# Designing a minibinder against a HicB family antitoxin

The target was a type II toxin-antitoxin system HicB family antitoxin from Peptoniphilaceae.

Target sequence: MAISQDVKAYPIYLKKIDGFYAVWNDSIPIATQGKTLEEALYMAKDAIELMAYDAFCNGEKIIDPDENVETEDDYDFKNFVVCDLYRYVRLDNENKVKKNCTIPESLAKAAENRGINFSKVLTYALEKEMEMV

Starting binder sequence: MKEKWMEKMIKKAEKWMDKVAKLGEYPKEKNNKKILKRAKRHVENRKALLANLKKEMKKEKKK

Folding the sequences together gives this model.
Amino acid sequence: MAISQDVKAYPIYLKKIDGFYAVWNDSIPIATQGKTLEEALYMAKDAIELMAYDAFCNGEKIIDPDENVETEDDYDFKNFVVCDLYRYVRLDNENKVKKNCTIPESLAKAAENRGINFSKVLTYALEKEMEMV
Amino acid sequence: MKEKWMEKMIKKAEKWMDKVAKLGEYPKEKNNKKILKRAKRHVENRKALLANLKKEMKKEKKK
Repeated sequence: MAISQDVKAYPIYLKKIDGFYAVWNDSIPIATQGKTLEEALYMAKDAIELMAYDAFCNGEKIIDPDENVETEDDYDFKNFVVCDLYRYVRLDNENKVKKNCTIPESLAKAAENRGINFSKVLTYALEKEMEMV
Repeated sequence: MKEKWMEKMIKKAEKWMDKVAKLGEYPKEKNNKKILKRAKRHVENRKALLANLKKEMKKEKKK
């Protein structure tokens, strides 16, 4: 099975404190926590994926992971979290909206006769314009 | 030194907060409810981190 080029492993650092785990990455950046190790790892993964979405919304790209990067702050654990950098973009695409537009009548009629899905064509054109494809 | 470490962590959480808060500023009629819920969860979790760190700093001062 092939791993998508937009699925990447990011280093994260954890410190165990009484009652919780602090977790961070200075390059993104993110800084969050969990009551358990599992929650801290999940929140770090989700935070990085959310920051990738923020970058996408701003026409930017999140920084690539550097497995050799180190933090200057004390930590108990260095872990890696597997992040899907387009997860939130795909979630956004599930929440569809109606947009009213006008197109030349003869073109619309011809496209309808050919069974063209206007929404799919518009979505692809927008993805192309946003350099997603 | 634990107190200095915690001050650095608080600064990290504050720096990251500005980015997460901006996700909640998008117009509501255009926002994906699932994404907004996730962003709010991170805002809440960051508040918990800050509260937990302040509690730990108070404990260290009593020692």

All structures and binding outcomes described here were predicted computationally, and none was measured.

1. Changing binder isoleucine 35 to leucine, alanine 39 to aspartate and leucine 49 to glutamine greatly reduced predicted binding, so the starting design was kept. Leu35 lost contact with target Tyr53, and Asp39 put a charge where alanine had grazed target Leu50. Gln49 hydrogen-bonded to the backbone of target Thr32, but this may have been poor compensation for losing a hydrophobic side chain.

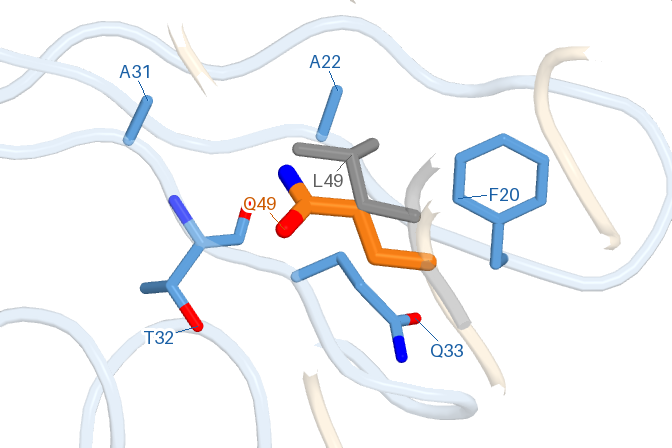
Binder leucine 49 to glutamine near target Thr32 and Gln33, with the old side chain gray, the new one orange and target residues blue. Throughout, dashed lines are the polar contacts of just the one model drawn; the text goes by what most predictions agree on, which may be fewer bonds.

2. Judged against the starting design, changing tryptophan 5 to phenylalanine, tryptophan 16 to phenylalanine and alanine 48 to glutamate diminished predicted binding. Phe5 lost target Ile17 and Asp74, while Phe16 lost target Pro29 and Ala31. The smaller rings also lacked tryptophan's hydrogen-bond donor, and these losses apparently outweighed a new hydrogen bond from Glu48 to target Gln33.

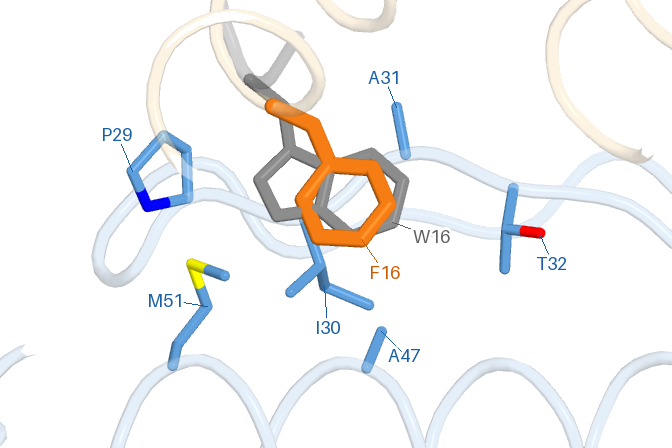
Binder tryptophan 16 to phenylalanine near target Pro29, Ile30 and Ala31.

3. Modelling lysine 15 to glutamate, isoleucine 35 to glycine and leucine 53 to valine in the binder suggested much poorer binding. Glu15 lost target Pro29, and Val53 remained peripheral. Glycine left no side chain to meet target Tyr53, Tyr88 and Asp92, and its flexibility may also have loosened the binder's second helix.

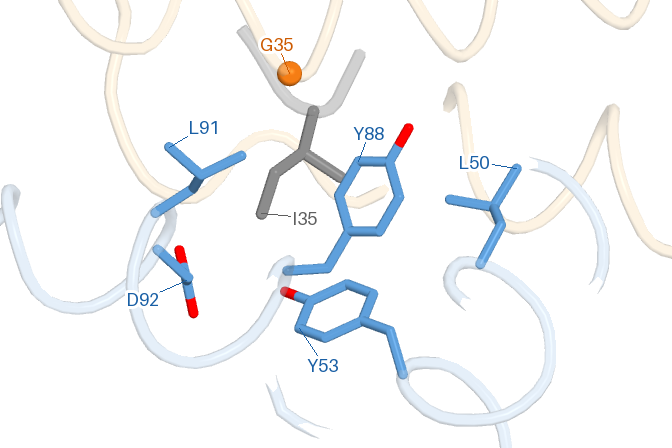
Binder isoleucine 35 to glycine near target Tyr53, Tyr88 and Asp92.

4. With tryptophan 5 changed to phenylalanine, histidine 42 to tryptophan and asparagine 45 to serine, the binder was predicted to hold far more loosely. Trp42 lost histidine's hydrogen bond to target Asp46. The shorter Ser45 still bonded to target Thr32 but no longer reached Gln33, and Phe5 again lost target Ile17. Breaking the polar contacts probably contributed.

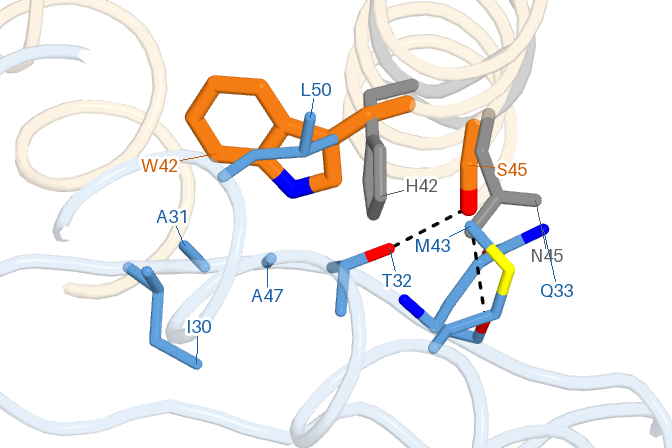
Binder histidine 42 to tryptophan and asparagine 45 to serine near target Thr32, Gln33 and Met43.

5. The changes were lysine 12 to methionine, tyrosine 26 to phenylalanine and leucine 49 to phenylalanine. Their computed effect on binding was stabilizing, and this became the best design so far. Phe49 kept target Thr32 and Gln33 and added Phe20, Ala22 and Ala31, suggesting that a broad ring covered these strands better. Met12 traded salt bridges with target Asp26 and Asp73 for contact with Ala31, while Phe26 lost target Cys57. No single change could be credited.

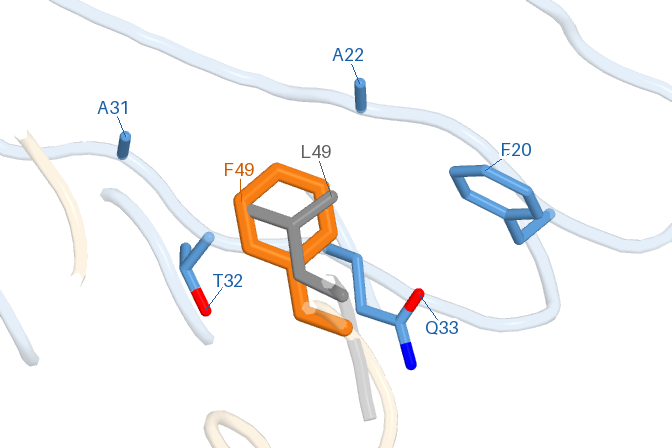
Binder leucine 49 to phenylalanine near target Phe20, Ala22 and Ala31.

6. Against the best design so far, the variant changing methionine 1 to valine, glutamate 3 to isoleucine and arginine 38 to proline won on predicted affinity and was carried forward. Pro38 stayed against target Tyr88, giving up a salt bridge with target Asp46 but removing a positive charge near target Arg87. Relief of that repulsion may have helped. Val1 only brushed the target, and Ile3 made no lasting contact.

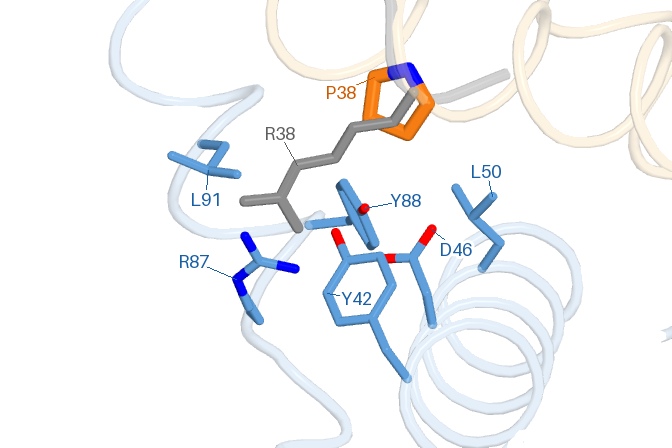
Binder arginine 38 to proline near target Asp46, Arg87 and Tyr88.

7. Changing lysine 2 to valine, leucine 23 to alanine and lysine 34 to aspartate sharply reduced predicted binding. Binder Lys34 had formed a salt bridge with target Glu94, so aspartate replaced attraction with likely repulsion. Ala23 touched target Asp54 instead of Tyr53, and Val2 lost only a glancing contact.

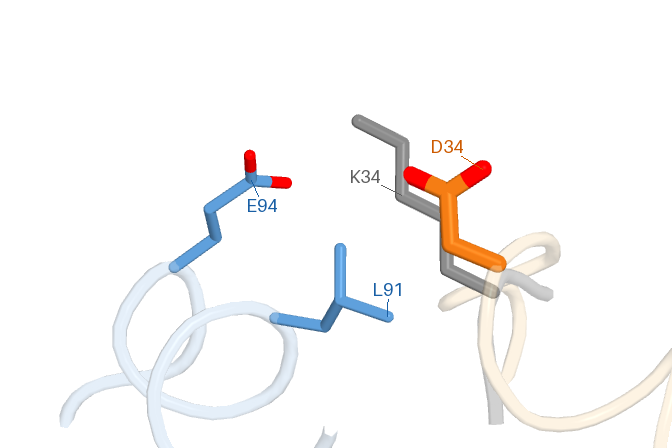
Binder lysine 34 to aspartate near target Leu91 and Glu94.

8. Compared with the best design so far, changing lysine 8 to arginine, lysine 19 to leucine and asparagine 52 to glutamate gave weaker predicted binding. Arg8 added a salt bridge with target Glu72. However, Leu19 lost target Met51 and the salt bridge with Asp54, and Glu52 lost a hydrogen bond to target Gln33. The contacts did not single out a cause.

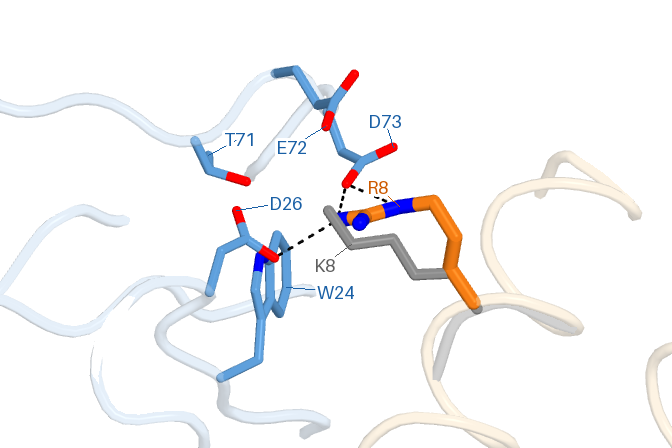
Binder lysine 8 to arginine near target Asp26, Glu72 and Asp73.

9. Predictions for histidine 42 to tyrosine, alanine 48 to leucine and asparagine 52 to tyrosine indicated much poorer binding. Tyr42 lost target Met43 and the hydrogen bond to Asp46, while binder Trp16 lost target Ile30 and Ala31. The larger ring may therefore have disturbed neighboring packing. Tyr52 hydrogen-bonded to target Asp18 instead of Gln33, and Leu48 stayed marginal.

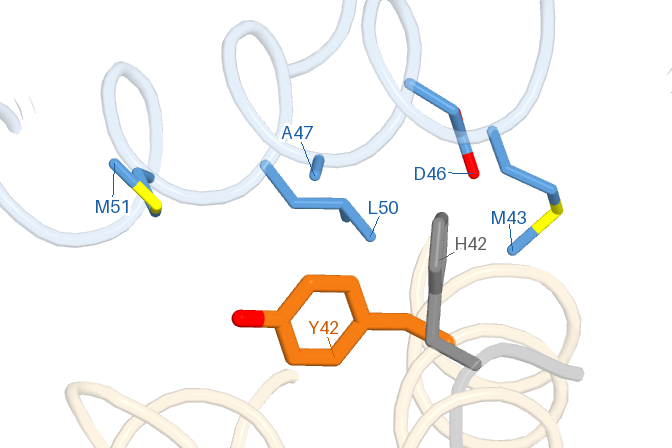
Binder histidine 42 to tyrosine near target Met43, Asp46 and Leu50.

10. With tryptophan 5 changed to phenylalanine, tryptophan 16 to phenylalanine and lysine 30 to glutamate, binding was expected to be looser. Phe5 no longer reached target Ile17 or Ala22, and Phe16 lost both packing and a backbone hydrogen bond at target Ala31. Binder position 30 had no persistent contact before or after, making the smaller rings the likelier cause.

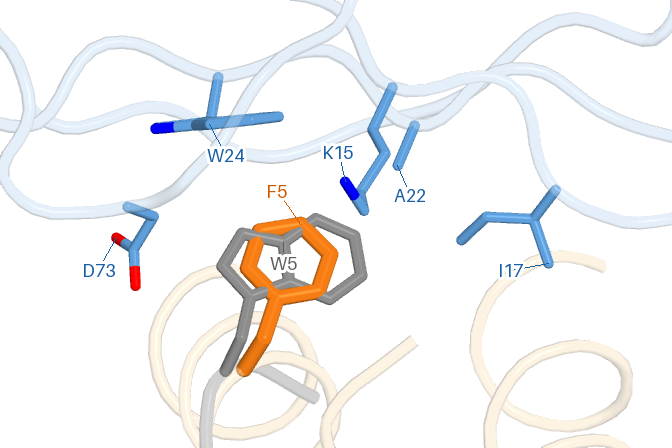
Binder tryptophan 5 to phenylalanine near target Ile17, Ala22 and Trp24.

11. This trial changed methionine 12 to glutamine, lysine 19 to arginine and glutamate 56 to aspartate. The computed effect on binding was destabilizing. All three positions disengaged: 12 from target Trp24 and Ala31, 19 from target Met51 and Asp54, and 56 from target Ile17 and Phe20. Binder Trp16 also lost target Ala31, suggesting a wider shift in the fit.

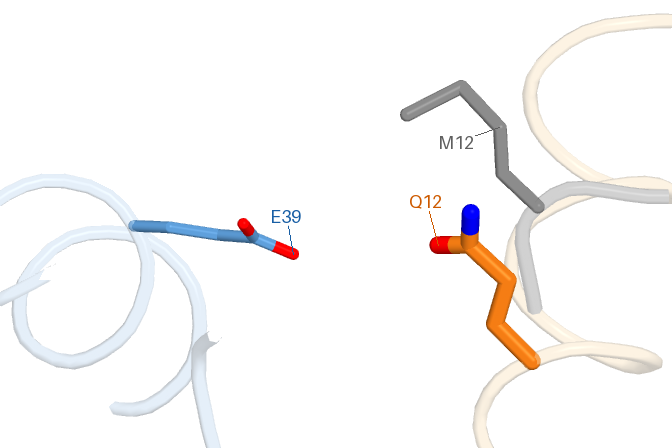
Binder methionine 12 to glutamine with target Glu39, the old binder laid onto the new pose.

12. Against the best design so far, the variant changing leucine 23 to glutamate, lysine 34 to serine and histidine 42 to lysine lost heavily on predicted affinity. It could not be placed reliably on the target, so its contacts were unknown. The replaced residues had engaged target Tyr53, Glu94 and Asp46, respectively, and removing them together may have cost too much support.

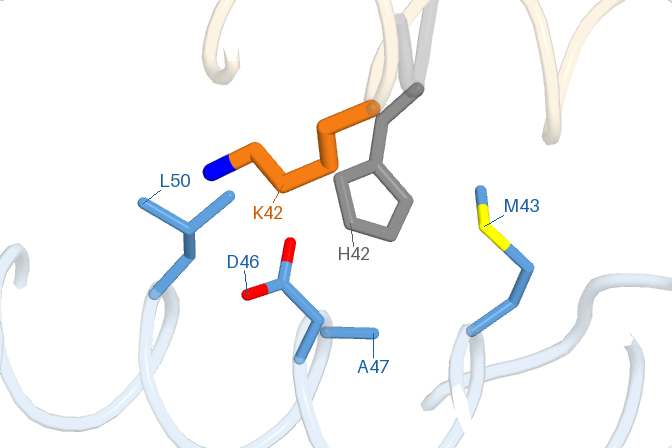
Binder histidine 42 to lysine near target Met43, Asp46 and Leu50, the variant laid onto the earlier design's pose.

13. Changing lysine 8 to arginine, isoleucine 35 to valine and asparagine 45 to histidine reduced predicted binding. Arg8 exchanged a salt bridge with target Asp26 for one with Glu72. The shorter Val35 lost target Tyr88, and His45 lost the hydrogen bond to target Thr32, either of which could have mattered.

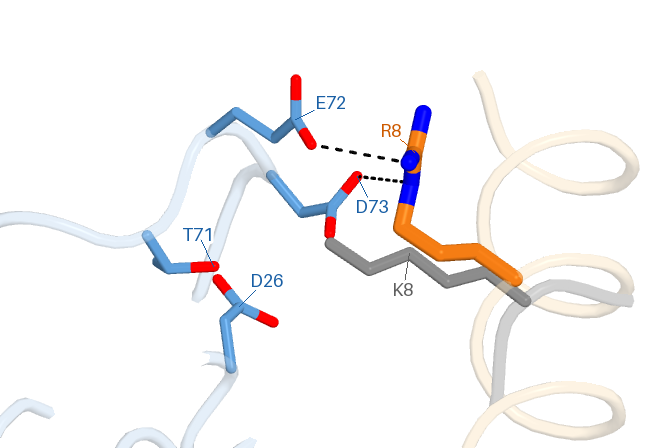
Binder lysine 8 to arginine near target Asp26, Glu72 and Asp73.

14. Judged against the best design so far, changing lysine 19 to threonine, alanine 39 to tryptophan and alanine 48 to aspartate improved predicted binding, and all three were kept. Their own contacts did not explain this, since they only skimmed target Asp54, Leu50 and Gln33, respectively. The benefit may have been indirect: binder Val1 settled against target Ile17, binder Ala13 met target Ala31, and binder Asn45 regained a hydrogen bond to target Gln33.

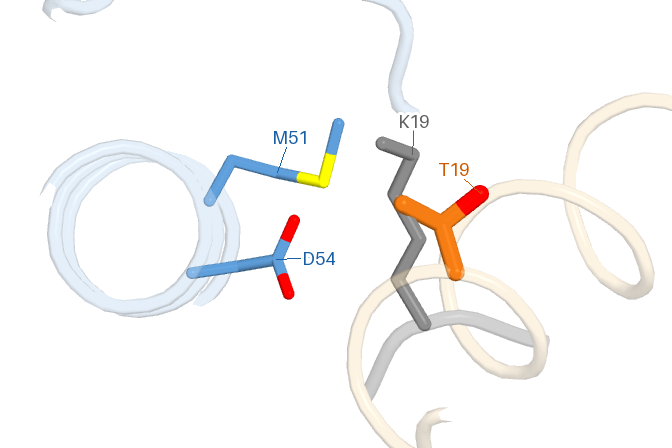
Binder lysine 19 to threonine near target Met51 and Asp54.

15. Modelling tryptophan 16 to phenylalanine, proline 27 to lysine and lysine 34 to threonine suggested poorer binding. Phe16 lost target Ala31 and Leu50, and Thr34 lost the salt bridge with target Glu94. Lys27 gained a hydrogen bond to target Tyr53 and a salt bridge with Asp92, apparently too little to compensate.

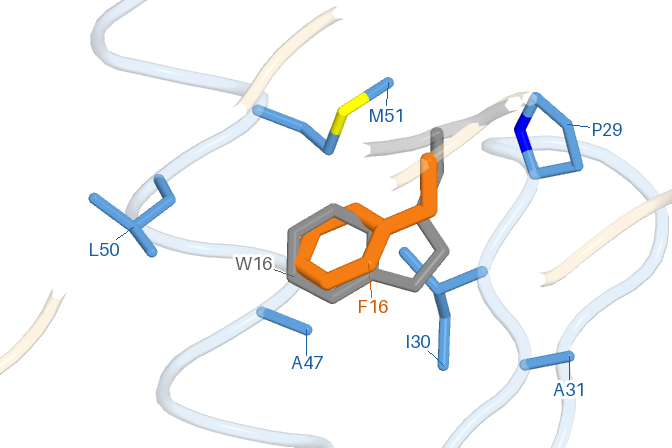
Binder tryptophan 16 to phenylalanine near target Ala31, Leu50 and Met51.

16. With tryptophan 16 changed to phenylalanine, isoleucine 35 to proline and asparagine 52 to glutamate, predicted binding was far looser. Phe16 lost the same contacts as in the preceding trial, so the larger decline plausibly involved Pro35, which let go of target Tyr88, Leu91 and Asp92. Glu52 traded its hydrogen bond to target Gln33 for a salt bridge with target Lys35.

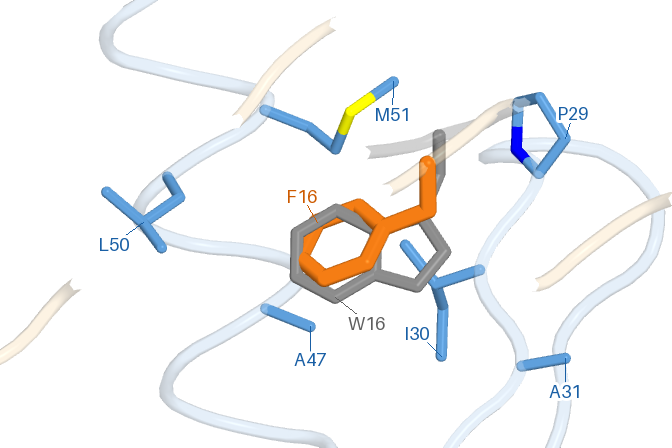
Binder tryptophan 16 to phenylalanine near target Ile30, Ala31 and Ala47.

17. The changes were tryptophan 5 to phenylalanine, tryptophan 16 to phenylalanine and tryptophan 39 to alanine. Together they destabilized the modelled complex. Phe5 lost target Ile17 and Ala22, Phe16 lost target Ala31 and Leu50, and Ala39 gave up a light touch on target Leu50. Reduced hydrophobic coverage was again a reasonable explanation.

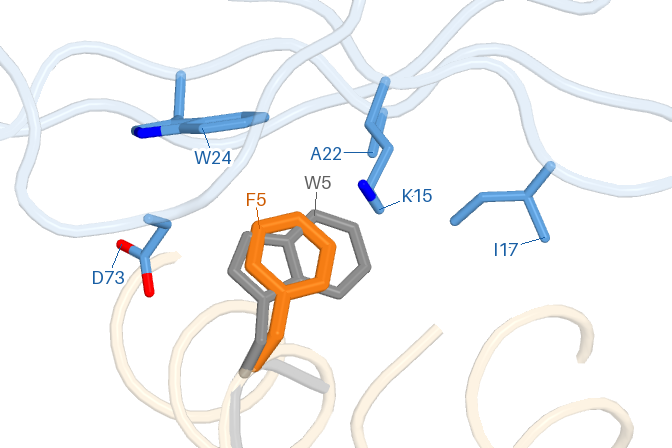
Binder tryptophan 5 to phenylalanine near target Ile17, Ala22 and Trp24.

18. Against the best design so far, the variant changing asparagine 32 to phenylalanine, arginine 41 to lysine and phenylalanine 49 to glutamine fell far behind on predicted affinity. No dependable bound arrangement emerged. Binder Asn32 had hydrogen-bonded to the backbone of target Leu91, binder Arg41 had paired with target Glu39, and binder Phe49 had covered the target's strands. Losing any of these could have contributed.

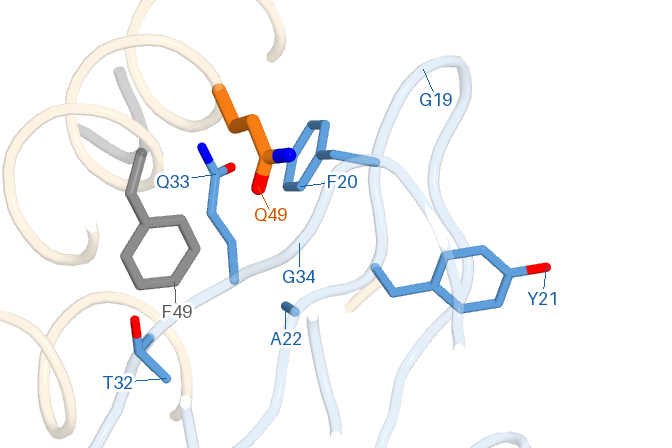
Binder phenylalanine 49 to glutamine near target Phe20, Ala22 and Gln33, the variant laid onto the earlier design's pose.

The best design overall came from trial 14 and included the changes from trials 5 and 6. Its modelled interface was confident, and its predicted binding was far better than that of the starting design.

Final binder sequence: VKIKWMEKMIKMAEKWMDTVAKLGEFPKEKNNKKILKPWKRHVENRKDFLANLKKEMKKEKKK

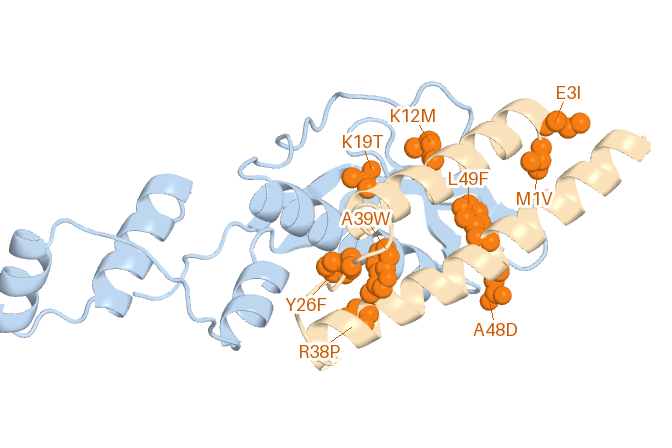
The final complex, with the target pale blue, the binder pale orange and side chains that differ from the start as orange spheres.

The predictions favored large aromatic side chains at three binder positions: Trp5 against target Ile17, Ala22 and Trp24; Trp16 against target Ile30, Ala47, Leu50 and Met51, with a hydrogen bond to the backbone of target Ala31; and Phe49 across target Phe20, Ala22 and Ala31. They also favored closely fitted polar residues, with binder His42 bonding to target Asp46, binder Asn45 to target Thr32 and Gln33, and binder Asn52 to target Gln33. Elsewhere, binder Ile35 suited the surface around target Tyr88, binder Lys34 complemented target Glu94, and binder Lys8 complemented target Asp26 and Asp73.

Because changes always came in groups, each preference remained an inference. The salt bridges at binder positions 19 and 38 appeared dispensable. The predictions favored avoiding smaller rings at binder positions 5 and 16, glutamine at 49, loss of the positive charge at 34, and replacement of Ile35, His42 or Asn45, even by similar residues.